# An antibody Fv against the RecR Toprim domain

## The starting interface

The starting design was an antibody Fv of 233 residues, set against a helix, loop and strand on the Toprim domain of recombination protein RecR from Sphingopyxis alaskensis. All structures and binding effects described here were computed, and none was measured.

Target sequence: RSLCVVEEVSDLWALDKSRLFPGKYHVLGGRLSALEGVRPQDLSIDALVTRVAAGGIDEVVLAMNATLEGQTTAHYLAERLEGYPVRLTQLAHGLP

Starting design: VH: EVQLVQSGAEVKKPGESLKISCKGSGYTSDNYAVGWVRQMPGKGLEWMGIIHPGDGIIRYSPSFQGQVTISADKSISTAYLQWSSLKASDTAMYYCARNEISEDSERLVAYWGQGTLVTVSS VL: QSVLTQPPSVSGAPGQRVTISCTGSSSNIGGINLVHWYQQLPGTAPKLLIYGNNRRPSGVPDRFSGSKSGTSASLAITGLQSEDEADYYCQSRDNSLIAYVFGGGTKLTVL

The predicted pose of the binder on its target:
């Protein structure tokens, strides 16, 4: 079972339309940003970890935007998912 | 302070069964997975497997699938590693380990038990 | 035959810099998976030394540092001290095995 993590709902719609990912989605509600003051607690990260900790997920796909902030967010999520033996992969995509 | 306390050393004969334990104390949550690591005499660390606290799902390294049983009893915060029939090649030090994200610092913290020495000889 | 390859041993004189390499593949060190390093002093349980490629836990001196590039990672120790004599292991998630894997270990000798 795969879980695709995206920054915004619009990212979910783009990926769903392309039919590239047949699994479930998790929407963070943004990205980490020191400039804009967006911290981990401002995003749906604890819910993601709780969802993975509950089990039944074999793969987490980090589908962050191909930006510095997207990569920072992906790295932070990888840290938060340590200890959960799931396949962890990254799918970068651009947004307009 | 979080601690993982393992059961004491064991001296066994080939063919005997064994179940060793890893009890957590001083902890903040039972949601973090507990892993087992083998270290044969004079050798390196080998990841054996892990038990996921949510639904009790267990993942084994391919080398250990079918060789041992990992289990847990959440009510007493204890994980187990078990053999139905020991072999001399099971002689090793066995560690349990648990990673947590510290709420205050958002840093990864790793806790290791003290190890359980298992000696299997005639 | 470890999934992650480390040199069996390295050595250095007090005050010098040494590095320990950890070579893997795209299924583990490559990509977003994180590399951790453990120190094991003789007769003791392993201790987390570096996590998340390059981060130090509380209490680890800043002369220990980690890095990752491509499918390889490196642990660097500067200002080498006799107390650094230990075995060092890298660890990563492996996507093919859906498991964690350790390197074979590196014995550091302080001359």
């Amino acid at each position: 079972r795969s879980l695709c993590v995206v920054e915004e709902v619009s990212d979910l719609w783009a990926l769903d339309k392309s039919r590239l990912f047949p699994g479930k989605y998790h929407v963070l509600g943004g990205r980490l940003s020191a400039l804009e003051g967006v911290r981990p607690q401002d995003l749906s990260i604890d819910a993601l970890v709780t969802r993975v900790a509950a089990g039944g997920i074999d793969e987490v796909v980090l589908a962050m935007n191909a930006t510095l902030e997207g990569q920072t967010t992906a790295h932070y999520l990888a840290e938060r998912l340590e200890g959960y033996p799931v396949r962890l992969t990254q799918l970068a995509h651009g947004l307009p | 302070e979080v601690q993982l306390v393992q059961s004491g050393a064991e001296v066994k004969k080939p063919g005997e069964s064994l179940k060793i334990s890893c009890k957590g104390s001083g902890y903040t949550s039972d949601n973090y997975a507990v892993g087992w690591v083998r270290q044969m005499p004079g050798k390196g660390l080998e990841w054996m497997g892990i038990i996921h606290p949510g639904d009790g799902i267990i993942r084994y390294s391919p080398s250990f699938q079918g060789q041992v049983t990992i289990s847990a009893d959440k009510s007493i915060s204890t994980a187990y590693l078990q053999w139905s029939s020991l072999k001399a090649s099971d002689t090793a030090m066995y560690y349990c380990a648990r990673n947590e994200i510290s709420e205050d610092s958002e840093r990864l913290v790793a806790y290791w038990g003290q190890g359980t020495l298992v000696t299997v000889s005639s | 035959q470890s999934v992650l390859t480390q040199p069996p041993s390295v050595s250095g004189a007090p005050g010098q810099r040494v590095t320990i390499s950890c070579t893997g593949s795209s299924s583990n060190i490559g990509g977003i998976n994180l590399v951790h390093w453990y120190q094991q002093l003789p007769g003791t349980a392993p201790k987390l030394l570096i996590y998340g490629n390059n981060r130090r836990p509380s209490g680890v001196p800043d002369r220990f540092s980690g890095s990752k590039s491509g499918t390889s990672a490196s642990l660097a120790i500067t200002g080498l001290q006799s107390e650094d004599e230990a075995d060092y292991y890298c660890q990563s998630r492996d996507n093919s095995l859906i498991a964690y894997v350790f390197g074979g270990g590196t014995k550091l000798t302080v001359l």

Binder residues carry the prefix H: (heavy chain) or L: (light chain), and target residues have no prefix. Numbering runs sequentially along each chain and follows no antibody scheme.

The light chain met the target helix through L:Leu34, which lay against His75, Ala78, Glu79 and Glu82, and through the polar contacts of L:His36 and L:Arg55. CDR-L3 followed the backbone from the end of that helix, through the Gly83 to Val86 loop and into the strand, where L:Ile32 of CDR-L1 also rested. On the heavy chain, CDR-H2 covered the same loop, while CDR-H3 reached Arg80 and Glu82. Each mutant was made from the running best and compared with it.

## Light-chain arginines and the CDR-H2 edge

L:R55G, in CDR-L2, lowered predicted affinity. The arginine had lain against Glu79 on the target helix and formed a salt bridge with it. Glycine offers neither charge nor side-chain surface, which probably accounted for the loss, although the mutant could not be placed reliably on the target.

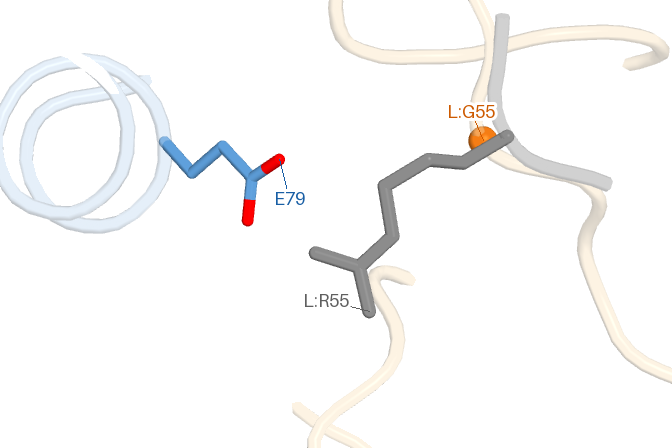
L:R55G overlaid on the earlier pose beside Glu79, with the old side chain in gray, the new residue in orange and the target in blue. The close-ups each come from a single predicted structure, whose polar contacts are dashed; the text goes by what most predictions agree on, which may be fewer bonds.

L:R93M, in CDR-L3, left predicted affinity about the same, and the starting design remained the running best. L:Arg93 had donated hydrogen bonds to the backbone of Leu81, Tyr84 and Val86, paired with Glu82 and leaned on Leu88. Methionine only grazed Tyr84 and Val86, while L:Tyr51 gained contact with Glu79. That gain may have compensated in part, but the contacts did not fully explain why so much polar bonding could be spared.

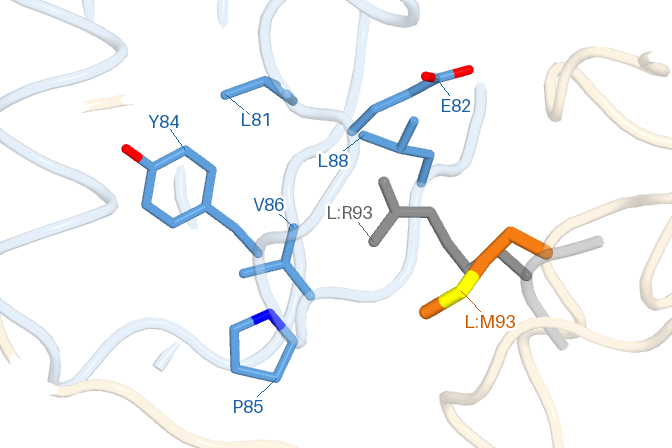
L:R93M among Leu81, Glu82, Tyr84, Val86 and Leu88.

The CDR-H2 swap H:D55Q made no appreciable difference to predicted affinity and was not kept. Aspartate had skimmed Ala54 and Gly55, whereas the longer, neutral glutamine settled against Ala53, and H:His52 gained a hydrogen bond to the Gly83 backbone. A negative charge thus seemed dispensable here.

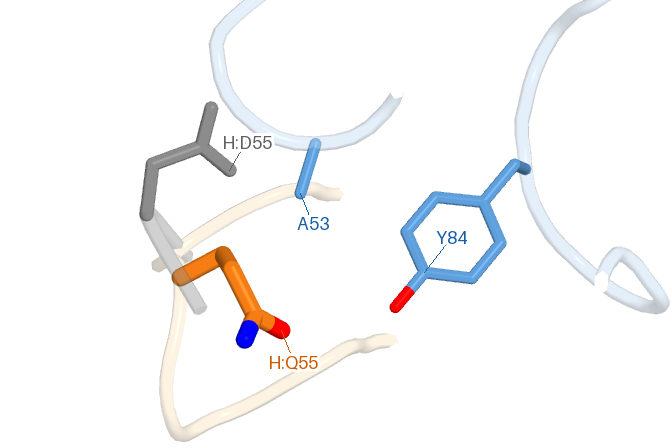
H:D55Q near Ala53 and Tyr84, with the old binder overlaid on the new pose.

L:R93L was expected to hurt binding. The mutant's placement was uncertain, so its new contacts could not be read. Leucine cannot form arginine's hydrogen bonds or salt bridge, but neither could the tolerated methionine. The difference may therefore have lain in shape, since leucine is shorter and branched where the other two are long and flexible.

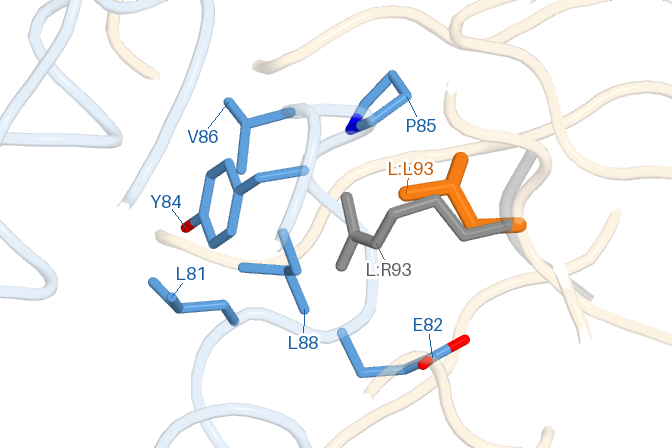
L:R93L with Leu81, Glu82, Tyr84, Val86 and Leu88.

## The helix face and the loop beyond it

Predicted affinity was far lower for H:G54Y/L:L34W. H:Gly54 in CDR-H2 had made no consistent target contact, while L:Leu34 in CDR-L1 had fitted along the helix from His75 to Glu82. No dependable binding arrangement emerged for the mutant. Tryptophan may have crowded the helix, or tyrosine may have distorted a turn that needed glycine, but the effects could not be separated.

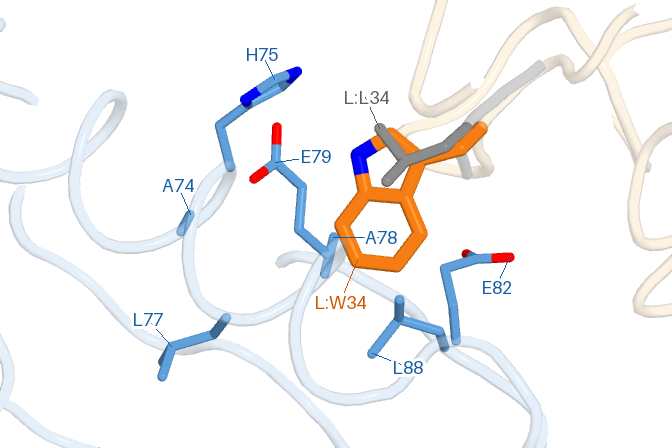
L:L34W overlaid on the earlier pose against His75, Ala78, Glu79 and Glu82.

With L:Y100L, in CDR-L3, predicted affinity was far higher, and this mutant became the running best. Tyrosine had hydrogen-bonded to the Gly83 backbone and rested on Pro85. Leucine lay against Glu82 instead, and H:Asp55 gained contact with Tyr84. The smaller side chain plausibly let the end of the helix and the following loop seat better between the two chains, a benefit that would have outweighed the lost hydrogen bond.

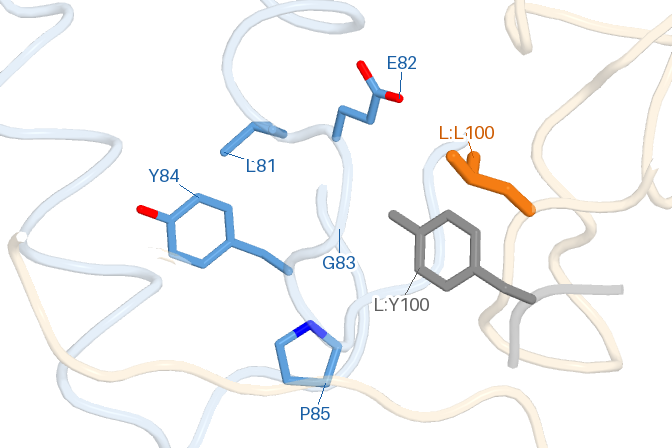
L:Y100L beside the target segment from Leu81 to Pro85.

## The strand, the adjoining loop and the CDR-H3 rim

L:I32G was expected to hurt binding severely. In the running best, this CDR-L1 isoleucine had covered Leu88, Thr89 and Gln90 on the strand. The glycine mutant had no well-defined position on the target. Removing the side chain presumably gave up that packing and may also have loosened the binder loop.

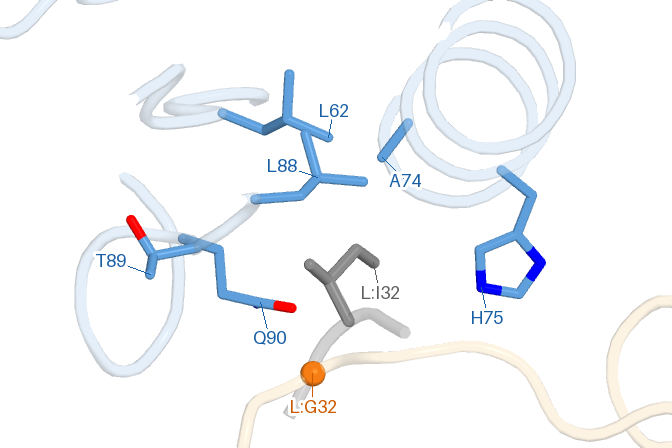
L:I32G overlaid on the earlier pose, facing Leu88, Thr89 and Gln90.

Predicted affinity was essentially unchanged by H:E103D in CDR-H3, and the swap was set aside. Both acids only brushed Pro40 and Gln41, so shortening the side chain altered little locally. The hydrogen bond from H:His52 to Tyr84 disappeared without an evident penalty.

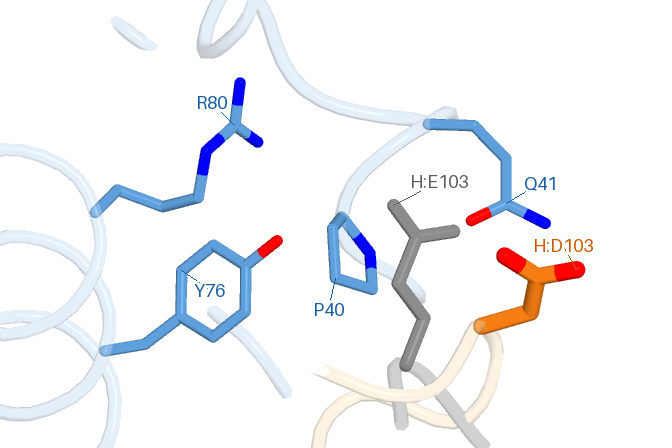
H:E103D near Pro40, Gln41, Tyr76 and Arg80.

The CDR-L3 mutant L:N95W had much lower predicted affinity. Asparagine had lain against Arg87 and hydrogen-bonded to the Leu88 backbone, and tryptophan kept only the Arg87 contact. Elsewhere, H:Ile57 parted from Ala53 and L:Leu34 from Glu79. A small amide suits the exposed backbone of a strand, and the distant losses suggested that the bulky ring also shifted the binder.

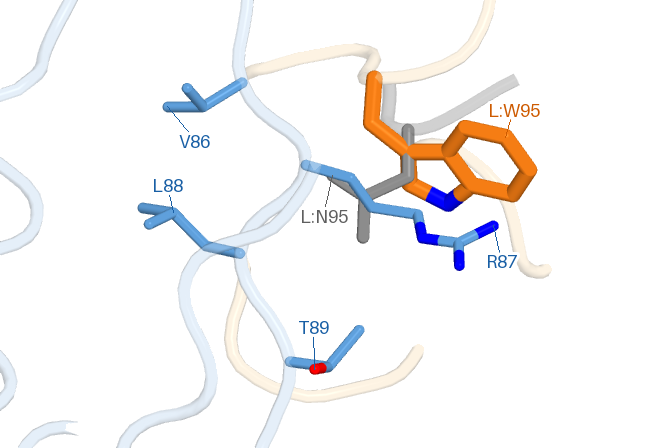
L:N95W alongside Val86, Arg87, Leu88 and Thr89.

L:R93Y also lowered predicted affinity sharply. The arginine had still been bonded to the backbone of Leu81, Tyr84 and Val86, where carbonyl groups around the end of a helix make natural partners for a guanidinium group. The tyrosine mutant gave no trustworthy model of the complex. A broad, rigid ring probably fitted poorly in a space that had accepted slender side chains.

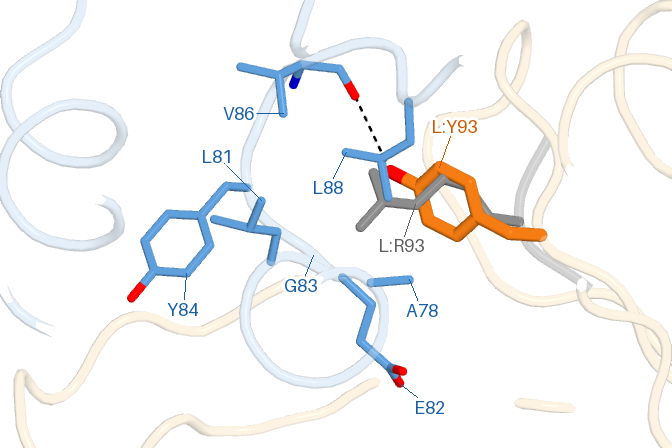
L:R93Y with Ala78, Leu81, Glu82, Tyr84 and Val86.

For H:E103Y/L:R93F, predicted affinity was far lower. The swaps replaced a glutamate at the fringe of Pro40 and Gln41 and the arginine that held the loop backbone, and the resulting pose was unresolved. Phenylalanine was the likelier cause, given the result with tyrosine at that position, but neither swap was tested alone.

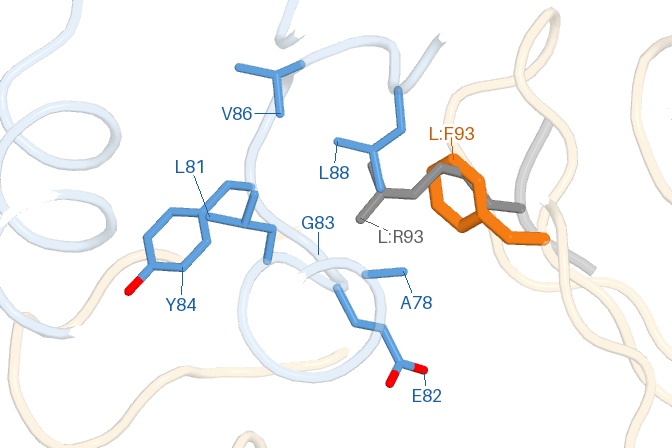
L:R93F amid Leu81, Glu82, Gly83, Tyr84 and Val86.

H:D104E/L:N95R was expected to hurt binding greatly. H:Asp104 in CDR-H3 had made only glancing contact with Arg39, whereas L:Asn95 had engaged the strand at Arg87 and Leu88. The new contacts could not be assigned with confidence. As with tryptophan, a large replacement for the asparagine may have disrupted its backbone hydrogen bond, though a contribution from the heavy-chain swap could not be excluded.

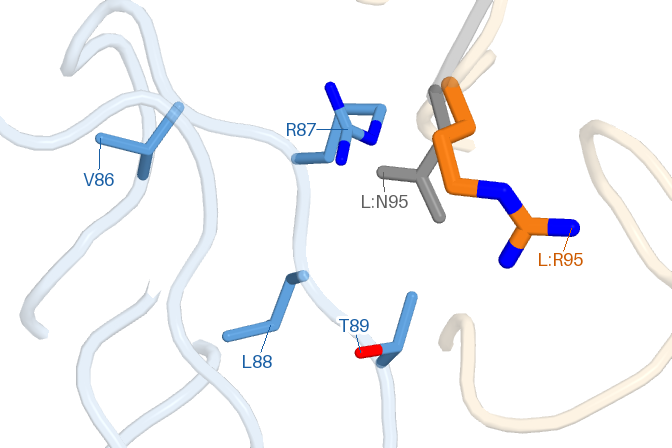
L:N95R overlaid on the earlier pose beside Val86 to Thr89.

L:I32T gave lower predicted affinity. Threonine stayed against Thr89 and Gln90 but no longer reached Leu88, and the hydrogen bond between H:His52 and Tyr84 was lost. Threonine is branched like isoleucine but smaller and more polar. Its milder penalty relative to glycine was consistent with a position that rewarded nonpolar surface against the strand.

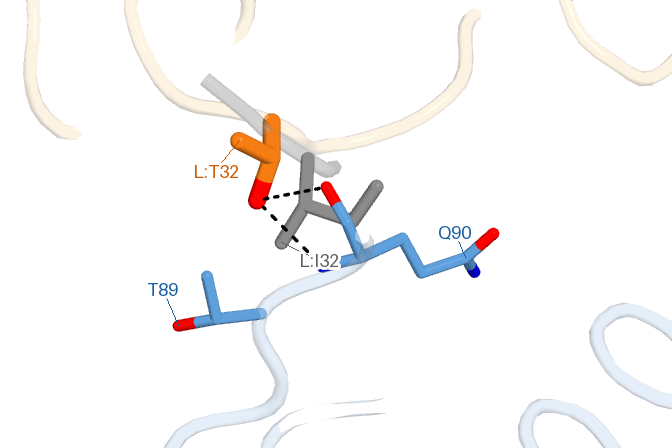
L:I32T at Thr89 and Gln90, with the old binder overlaid on the new pose.

The paired swaps H:E106D/L:I98V lowered predicted affinity. In CDR-H3, the shortened acid traded faint contact with Leu32 and Thr72 for equally faint contact with Tyr76. In CDR-L3, valine rested on Pro85 and Val86 just as isoleucine had. Each side chain lost a carbon, but the contacts neither explained the decline nor showed which swap caused it.

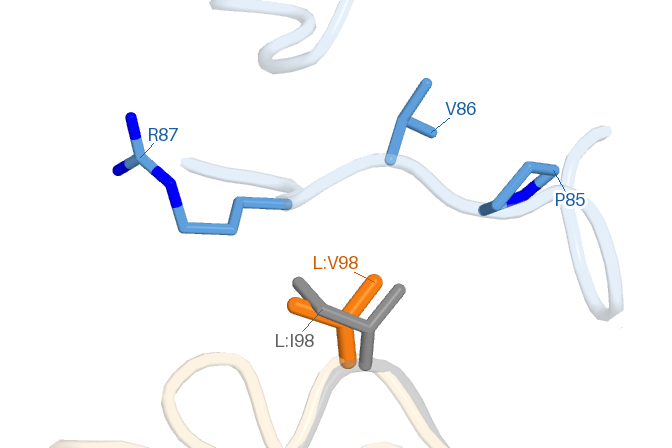
L:I98V against Pro85, Val86 and Arg87.

H:E103I was expected neither to help nor to hurt, and it was not carried forward. Isoleucine stayed at the margin of Pro40 and Gln41, as glutamate had. Together with the aspartate mutant, this suggested that the side chain was too loosely engaged for its charge to matter much.

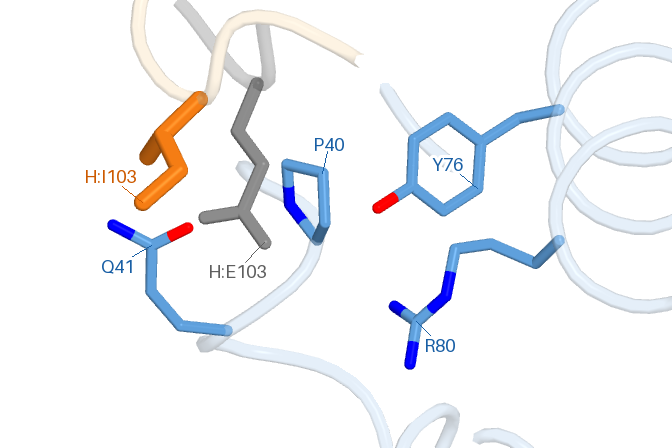
H:E103I near Pro40, Gln41, Tyr76 and Arg80.

L:R93L, now made in the design carrying L:Leu100, again lowered predicted affinity. This time leucine could be located against Leu88, with arginine's hydrogen bonds to Leu81, Tyr84 and Val86 gone. H:His52 also lost its bond to Tyr84, and H:Ile101 its contact with Glu79. Local nonpolar packing apparently did not make up for a poorer fit along the loop.

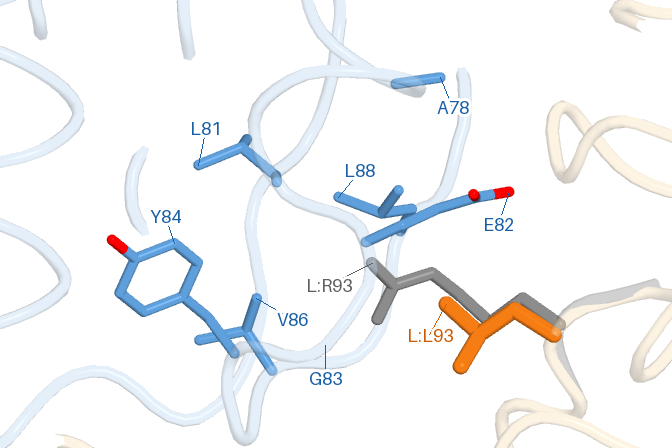
L:R93L with Ala78, Leu81, Tyr84, Val86 and Leu88.

## Heavy-chain contacts around Tyr76 and Tyr84

H:D55E/H:E106Y was expected to help binding and became the running best. H:Glu55 preserved the aspartate's contacts, lying against Ala53 and Tyr84 and hydrogen-bonding to the latter. H:Glu106 had scarcely reached Leu32 and Thr72, whereas H:Tyr106 nestled against Leu32, Pro40 and Tyr76 and hydrogen-bonded to the Val38 backbone. Tyrosine's broad ring and polar tip could suit this largely nonpolar patch, but the gain could be assigned only to the pair of swaps.

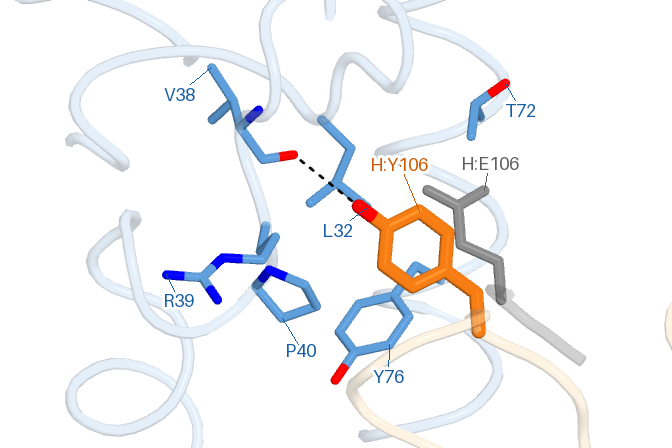
H:E106Y among Leu32, Val38, Pro40, Thr72 and Tyr76.

Predicted affinity was higher with H:I101L in CDR-H3, and the swap was kept. Leucine touched the same residues as isoleucine, namely Tyr76, Glu79 and Arg80, but its neighbors rearranged. The H:Ser102 backbone gained a hydrogen bond to Tyr76, and the H:Glu103 backbone bonded to that of Gln41. H:Tyr106 left Leu32, Val38 and Pro40 and picked up His75. Moving the side-chain branch away from the backbone may have let CDR-H3 settle more favorably along the helix.

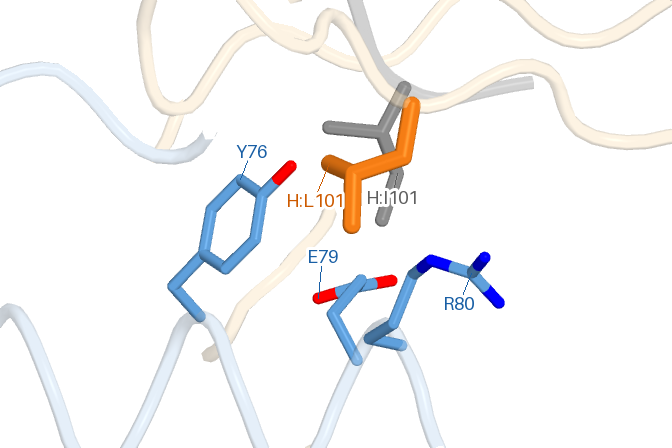
H:I101L against Tyr76, Glu79 and Arg80.

## The interface as a whole

The best design overall carried H:D55E/H:I101L/H:E106Y/L:Y100L. Its predicted affinity was far higher than that of the starting design, and its interface was modelled with confidence.

Final design: VH: EVQLVQSGAEVKKPGESLKISCKGSGYTSDNYAVGWVRQMPGKGLEWMGIIHPGEGIIRYSPSFQGQVTISADKSISTAYLQWSSLKASDTAMYYCARNELSEDSYRLVAYWGQGTLVTVSS VL: QSVLTQPPSVSGAPGQRVTISCTGSSSNIGGINLVHWYQQLPGTAPKLLIYGNNRRPSGVPDRFSGSKSGTSASLAITGLQSEDEADYYCQSRDNSLIALVFGGGTKLTVL

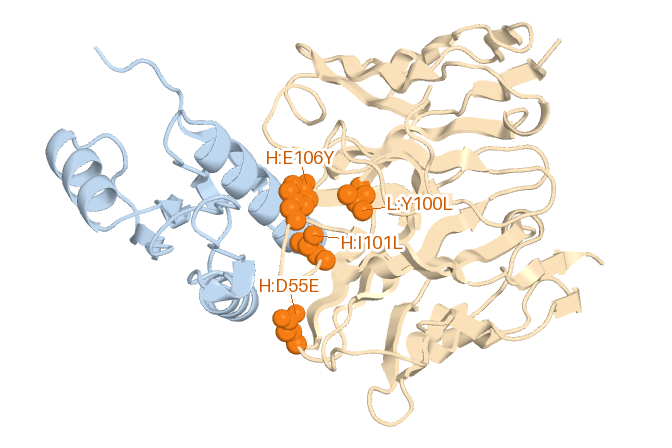
The final complex, with the target in pale blue, the binder in pale orange and the side chains that differ from the start as orange spheres.

Along the target's strand and loop, the predictions favored a substantial aliphatic side chain at L:Ile32, a small amide bonded to the Leu88 backbone at L:Asn95, and a long, flexible residue at L:Arg93. Arginine there bonded to the backbone of Glu82, Tyr84 and Val86 in the final model, although methionine had been tolerated in the starting design. Beside Glu82, the compact L:Leu100 was strongly preferred to tyrosine.

Along the helix, the favored design placed leucines at L:Leu34 and H:Leu101 and an aromatic ring at H:Tyr106, with L:His36 as a polar partner for Glu79 and Glu82. L:Arg55 was preferred to glycine, though its early salt bridge was not among the final contacts. H:His52 and H:Glu55 held Tyr84, and the support for H:Glu55 and H:Tyr106 was joint. H:Glu103, which ultimately bonded through its backbone, had accepted both acidic and aliphatic replacements.

The predictions argued against shrinking L:Ile32, placing leucine or an aromatic ring at L:Arg93, and enlarging L:Asn95. They also disfavored adding bulky rings at H:Gly54 and L:Leu34 together, and shortening H:Glu106 and L:Ile98 together. Overall, they favored preserving the light chain's fit to the exposed backbone of the loop and strand, with moderately sized nonpolar side chains against the helix.